Mutations in an antibody Fv designed against antibiotic biosynthesis monooxygenase

The target was antibiotic biosynthesis monooxygenase from Actinomycetes, possibly a single domain of it: MVVFVNRLVLTGSAAELEQRYAKVADFMRAQDGIIRYRLLRSRKDPSVYFNVAEWTDQERFDRALKDPRFRSLLAPVLEVVTGEPYVTDVVLAGEAVQVG

The starting Fv was: VH: EVQLQESGPSLVKPSQTLSLTCSVTGDSVKDYLWSWIRKFPGNKLEYMGYITIYGSTRYHPSLKSRISITRDTSKNQYYLQLNSVTTEDTATYYCARANLYYWGQGTSVTVSS VL: DIVLTQSPATLSVTPGDSVSLSCRASQSIWFLLHWYQQKSHESPRLLIKYADALLSGIPSRFSGSGSGTDFTLSINSVETEDFGMYFCQQAYKTNHTFGGGTKLEIK

In silico complex, binder last:
């Protein structure tokens, strides 16, 4: 499992980012290997968002990135943000302890 | 049409503070991210930092102890302040709107005794 | 920092020649590379965004290609107004960096 983490800084409207990103997210949800995604907004600095997406493996993530539809949906997003993307491995994980 | 214009001193003495103004017309400073970039002798470009639509800032690590970017949305201006300058800060300074690639004409600053 | 290496540093040509300018990134930046032209005493002018998207008003003799780490700016049949400096810039990370430039000059 790989986790894509991208720290985004708004260069334009937050409403435009969220609307444009929703279209990228709809594409990603349909791809083979997506597990889950979240678009998060910093409470301390509302200019900052985080995209966190979990994928089954690097190959499926790379395949989604190379799809021409991804690039066409991403380009409008990039007009309103700049990012710092990282592909990461999970090194520690856990679930909440269930009580009763 | 968006236009950016730098203004400020062309000569600054070492150890002083360099202060530059970018005047913006055609857009509102409050609505976009705004940047400062400098070009050294020898054509090296350095992205100095930015101020966001919510007023937060980020600076190049080599400058973070000396640089301040601020804005005045009522005057539609944003500013660069670079403290404790040396001759290595001699450059042409540009203001720019990020992601739409509008640049000011640039202002040449020499740091010299 | 992502390092962009431009080559050649200088390219001497006769008007009418076709040329290619190279920009190589120290890591993958996907398609997130921009090309700028800067003539003497002018500010940089954006020519191409996202590796291959030509801006409105830029002559069609300019084109861009590449992805990942290797990018090319091509000028088909250089005209006299094309002489000047060309810079690439990565837009992959917020700490944007620029290549060292290629000077296009008359032979």
């Amino acid at each position: 499992m790989v986790v894509f983490v991208n720290r985004l800084v708004l260069t334009g409207s937050a409403a435009e980012l969220e609307q444009r990103y929703a279209k990228v997210a709809d594409f990603m949800r349909a791809q083979d290997g997506i597990i889950r995604y979240r678009l998060l907004r910093s409470r301390k600095d509302p200019s900052v968002y985080f995209n966190v997406a979990e994928w089954t493996d690097q190959e499926r993530f790379d395949r989604a990135l190379k799809d021409p539809r991804f690039r066409s949906l991403l380009a409008p997003v990039l007009e309103v943000v700049t990012g710092e993307p990282y592909v990461t491995d999970v090194v520690l994980a856990g679930e909440a302890v269930q009580v009763g | 049409e968006v236009q950016l214009q730098e203004s400020g001193p062309s000569l600054v003495k070492p150890s002083q503070t360099l202060s530059l103004t970018c005047s913006v017309t055609g857009d509102s400073v409050k609505d976009y991210l705004w940047s400062w970039i400098r070009k050294f002798p020898g054509n090296k470009l350095e992205y100095m930092g930015y101020i966001t639509i919510y007023g937060s800032t980020r600076y190049h690590p080599s400058l973070k102890s000396r640089i301040s970017i601020t804005r005045d949305t009522s005057k539609n201006q944003y500013y660069l302040q670079l403290n404790s300058v040396t001759t290595e800060d001699t450059a042409t300074y540009y203001c720019a709107r990020a992601n739409l690639y509008y640049w000011g004409q640039g202002t040449s600053v020499t740091v010299s005794s | 920092d992502i390092v962009l290496t431009q080559s050649p540093a200088t390219l001497s040509v006769t008007p009418g020649d076709s040329v290619s300018l190279s920009c190589r990134a120290s890591q993958s930046i996907w398609f997130l590379l921009h090309w700028y032209q800067q003539k003497s005493h002018e500010s940089p002018r954006l020519l191409i965004k996202y590796a291959d998207a030509l801006l409105s008003g830029i002559p069609s003799r300019f084109s861009g290609s590449g992805s990942g780490t290797d990018f090319t700016l091509s000028i088909n049949s250089v005209e006299t107004e094309d002489f000047g400096m060309y810079f690439c810039q990565q837009a992959y990370k917020t700490n944007h960096t620029f290549g060292g430039g290629t000077k296009l000059e008359i032979k």

All structures and binding outcomes were computed, and none was tested by experiment.

Mutant 1 changed L to K at position H:33 and H to Y at position L:96 (H: and L: mark the sequentially numbered heavy and light chains; target residues have no prefix). H:L33 had packed against T11 and shared a backbone hydrogen bond with it, while L:H96 had grazed T82. The pair was predicted to diminish binding sharply and was dropped. The complex could not be modelled reliably, leaving the cause unclear.

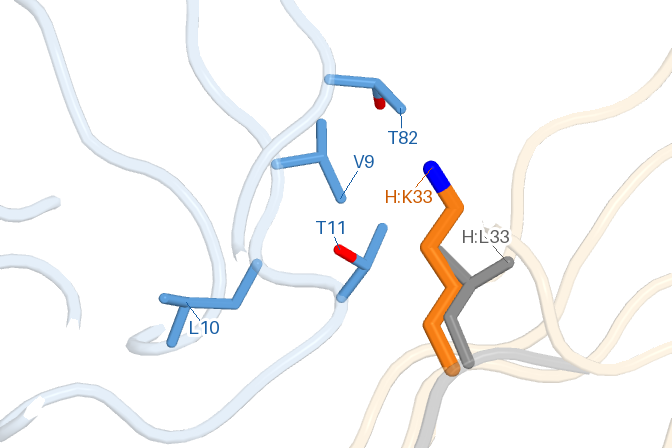
L to K at position H:33, with the old side chain gray, the new one orange, and target residues V9, L10, T11 and T82 blue. Each close-up shows one of several predicted models, with close polar atoms joined by dashes; the text counts only contacts that most of the models share.

Mutant 2 changed I to L at position H:53, which had brushed L10 and G12, and A to T at position L:53, which had lacked a stable contact. A predicted boost in binding made this the current lead. H:L53 packed against L10 and G12, L:T53 just reached R71, and H:S56 gained a hydrogen bond to S47. A closer fit of CDR-H2 may have helped, although neither mutation was isolated.

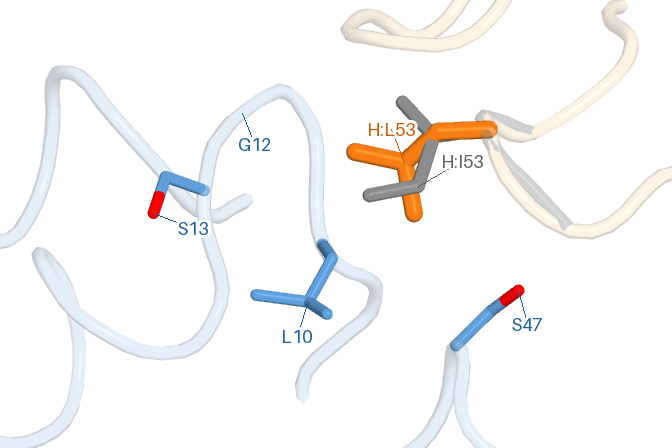
I to L at position H:53, with target residues L10, G12, S13 and S47.

Mutant 3 changed L to A at position H:33, beside T11, and Y to F at position H:101, which had packed against and hydrogen-bonded to E79. Predicted binding diminished greatly, and neither was kept. H:A33 preserved the T11 contacts and H:F101 still packed against E79, but E79 lost its hydrogen bonds to both H:101 and L:Y50. Depriving this carboxylate of donors was a plausible cost, though the smaller alanine may also have mattered.

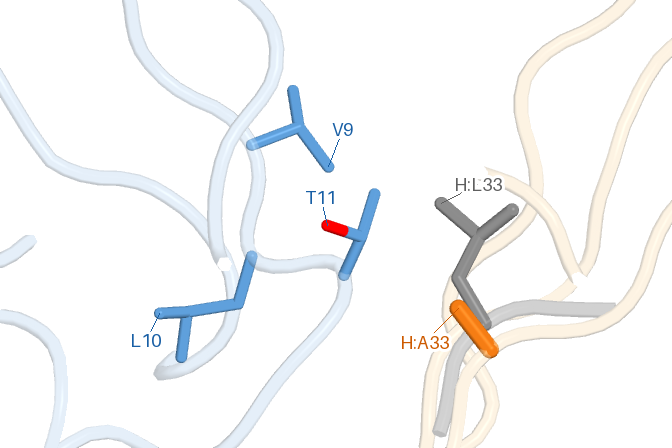
L to A at position H:33, with target residues V9, L10 and T11.

Mutant 4 changed Y to W at position H:50, which had rested on V9, and T to W at position L:53, which had grazed R71. It was predicted to diminish binding markedly and was discarded. H:W50 still met V9, L:W53 reached A75, L:W30 added F61, and L:T94 and L:H96 gained hydrogen bonds to E84 and T82, respectively. These added contacts did not explain the decline.

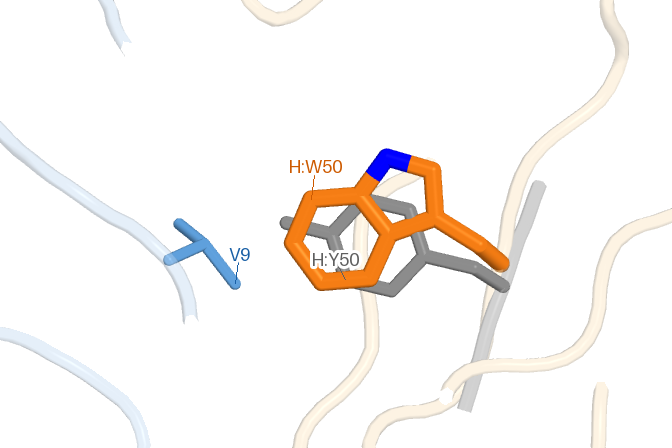
Y to W at position H:50, with target residue V9.

Mutant 5 changed only L to I at position L:32, where leucine had made slight contact with L78. This was predicted to boost binding and became the current lead. L:I32 packed against L78, and L:Y50 gained packing with A75. The branching of isoleucine probably fitted this nonpolar helix face better.

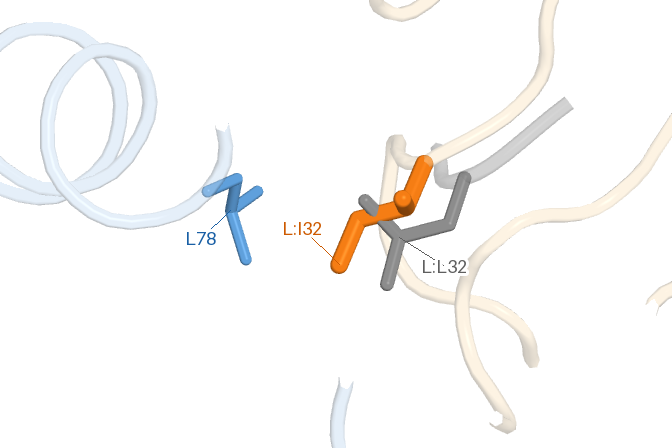
L to I at position L:32, with target residue L78.

Mutant 6 changed W to G at position L:30 and K to T at position L:93. The tryptophan had lain against F4, L65, F70 and L74, whereas the lysine had skimmed T82, G83 and P85. Binding was predicted to diminish steeply, so the current lead stood. No dependable model of the complex emerged. Removing a large ring from a hydrophobic patch seemed the likelier cause, but the mutations were not separated.

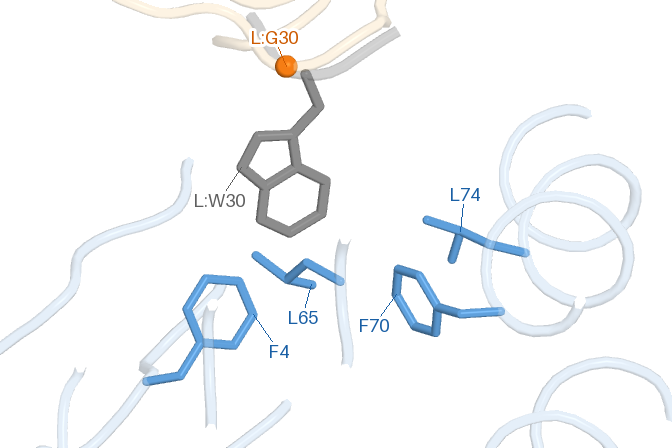
W to G at position L:30, with target residues F4, L65, F70 and L74.

Mutant 7 changed I to L at position L:32, against L78, and T to L at position L:94, which had packed against T82 and shared a backbone hydrogen bond with G83. The combination diminished predicted binding and was not retained. Those contacts all persisted, and L:L94 also reached V9. Undoing mutant 5 could have accounted for the decline, leaving the effect of L:L94 uncertain.

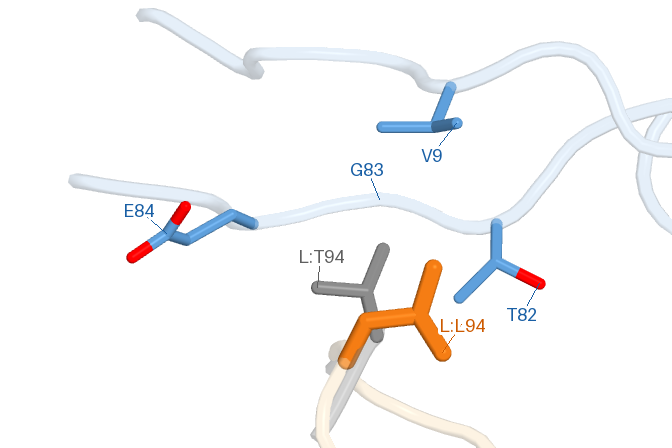
T to L at position L:94, with target residues V9, T82, G83 and E84.

Mutant 8 changed D to L at position H:31, which had brushed T11 and G12, and Y to D at position H:54, which had hydrogen-bonded to R41 and lain against P46 and S47. It was predicted to diminish binding severely and was set aside. Its placement on the target was uncertain. Losing the aromatic ring and adding a negative charge near D45 may have contributed.

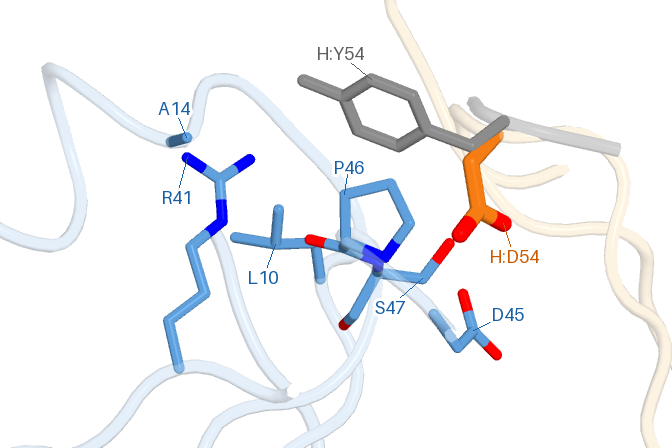
Y to D at position H:54, superimposed on the earlier design's pose, with target residues including R41, D45, P46 and S47.

Mutant 9 changed S to D at position H:56, a hydrogen-bond partner of D45, and N to S at position H:99, which had lightly contacted E79. Predicted binding was greatly diminished, and the current lead remained. Without a trustworthy bound structure, repulsion between H:D56 and D45 was only a possible explanation.

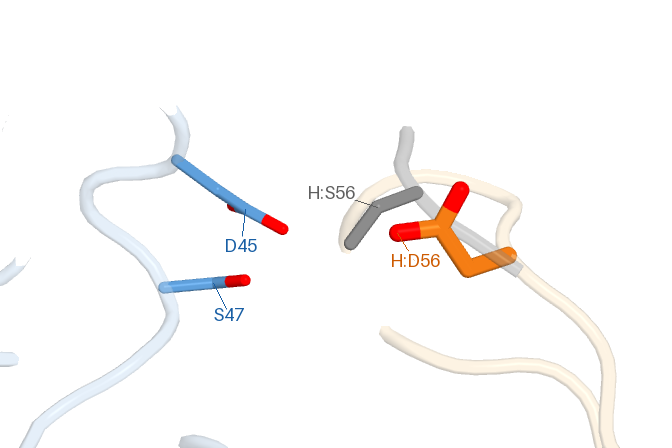
S to D at position H:56, with target residues D45 and S47.

Mutant 10 changed R to G at position H:58 and H to Y at position L:96. The arginine had formed a salt bridge with E84 while lying near the similarly charged R7, and the histidine had grazed T82. Together the mutations were predicted to boost binding, and both entered the current lead. L:Y96 packed against and hydrogen-bonded to T82, H:G58 made no lasting contact, L:K93 took over the E84 salt bridge, and H:L53 lost its packing with G12. Relief of repulsion, better contact with T82, or both may have helped. The tolerance of L:Y96 here also cast suspicion on H:K33 in mutant 1.

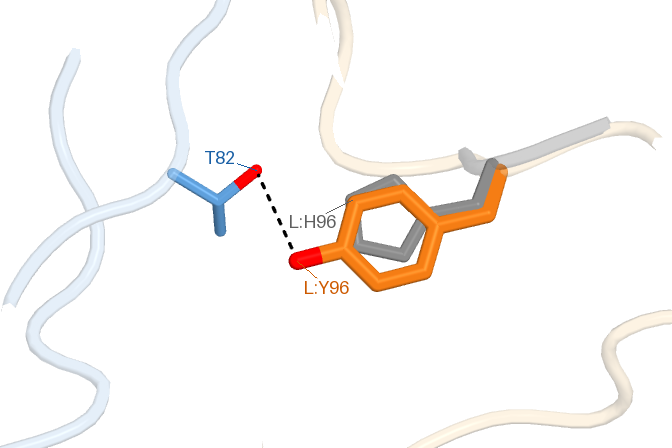
H to Y at position L:96, with target residue T82.

Mutant 11 changed Y to D at position H:50, which had covered V9, and S to E at position H:56, which had hydrogen-bonded to D45 and S47. The pair was predicted to diminish binding and was rejected. H:D50 lost touch with V9, and H:E56 pressed its negative charge close to D45. Elsewhere, L:T94 lost its hydrogen bond to T82 and L:K93 gained packing with P85. Uncovering V9 and crowding like charges were both plausible costs.

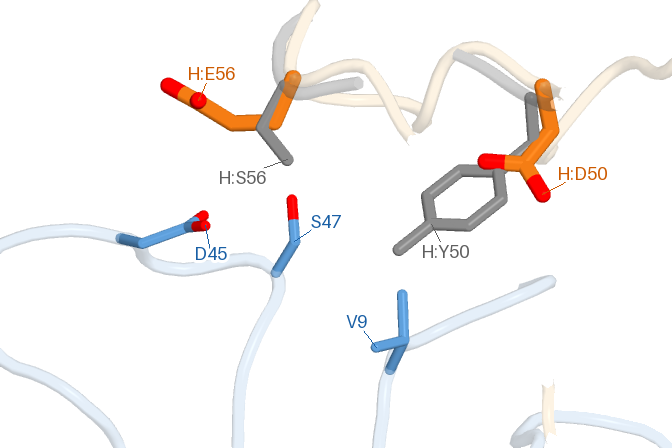
S to E at position H:56 and Y to D at position H:50, with target residues V9, D45 and S47.

Mutant 12 changed A to I at position H:98, where the methyl group had sat against T11. Predicted binding diminished, so alanine stayed. H:I98 still packed against T11, and H:L53 regained G12. The contacts showed no loss, but the site may have been too tight for a branched side chain.

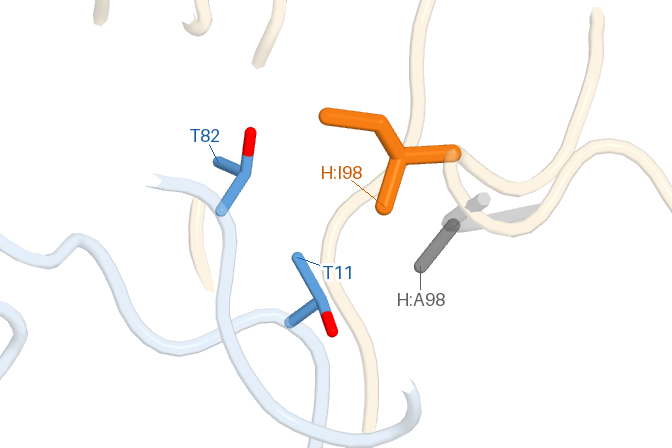
A to I at position H:98, with target residues T11 and T82.

Mutant 13 changed T to S at position H:52, which had packed against and hydrogen-bonded to S47, and K to H at framework position L:49, which had formed a salt bridge with E79. These were predicted to diminish binding strongly and were not carried forward. H:S52 kept the hydrogen bond but not the packing, H:S56 lost its bond to S47, and L:H49 scarcely reached E79, although H:L53 regained G12. Either the missing charge pair or the looser hold on S47 could have been responsible.

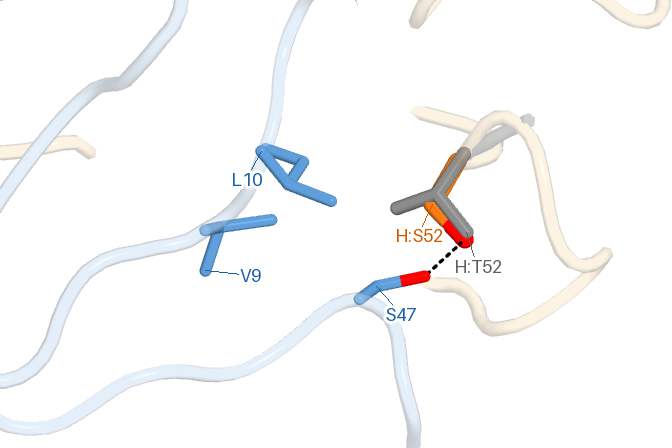
T to S at position H:52, with target residues V9, L10 and S47.

Mutant 14 changed A to G at position H:98, which had packed against T11. Predicted binding was essentially unchanged, and the current lead was retained. Glycine only brushed T11, suggesting that the methyl group contributed little and that this site tolerated shrinking better than growth.

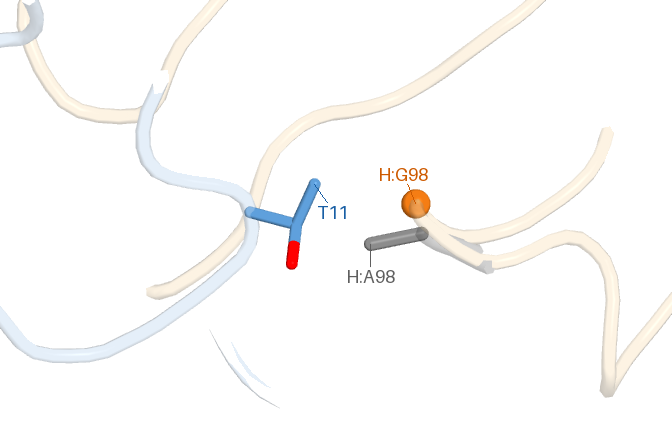
A to G at position H:98, with target residue T11.

Mutant 15 changed D to Q at position H:31, which had grazed G12. It was predicted to leave binding about the same and was not adopted. Glutamine made only glancing contact with T11 and G12, so the negative charge appeared dispensable.

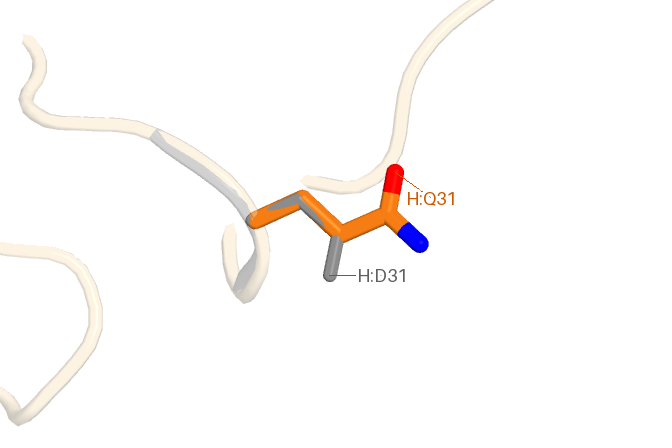
D to Q at position H:31, with no target residue near enough to draw.

The best design was mutant 10, which also carried the mutations of mutants 2 and 5 and was predicted to bind far better than the starting Fv: VH: EVQLQESGPSLVKPSQTLSLTCSVTGDSVKDYLWSWIRKFPGNKLEYMGYITLYGSTGYHPSLKSRISITRDTSKNQYYLQLNSVTTEDTATYYCARANLYYWGQGTSVTVSS VL: DIVLTQSPATLSVTPGDSVSLSCRASQSIWFILHWYQQKSHESPRLLIKYADTLLSGIPSRFSGSGSGTDFTLSINSVETEDFGMYFCQQAYKTNYTFGGGTKLEIK

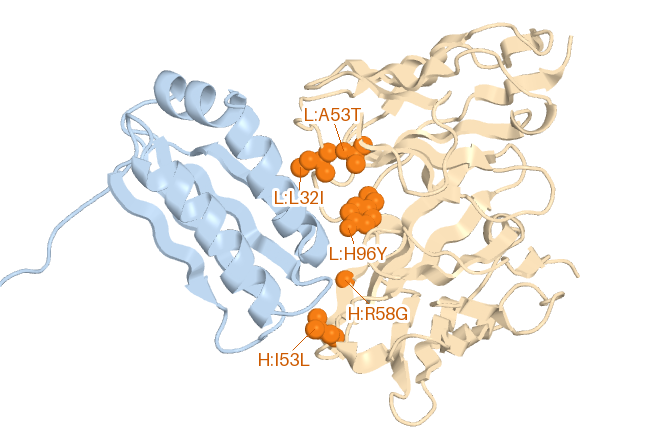
The final complex, with the target pale blue, the binder pale orange, and side chains that differ from the start as orange spheres.

Overall, the predictions favored hydrophobic side chains at L:W30, L:F31 and L:I32 against the target's helical patch around L74 and L78. They favored complementary charges at L:K49, L:D52 and L:K93 for E79, R71 and E84, respectively, and tyrosine hydroxyls at H:101 and L:50 for E79. Along the target's strands, L:T94 and L:Y96 supplied hydrogen bonds and packing at T82, while H:Y50 and H:L53 covered V9 and L10. The loops were met by leucine at H:33 for T11, tyrosine at H:54 for P46 and S47, and small hydroxyl side chains at H:52 and H:56 around D45 and S47. The predictions disfavored added bulk at H:98 and, less certainly because the mutations came in pairs, acidic residues at H:50, H:54 or H:56, tryptophans at H:50 and L:53, replacement of H:L33 or L:W30, and removal of the partners of E79.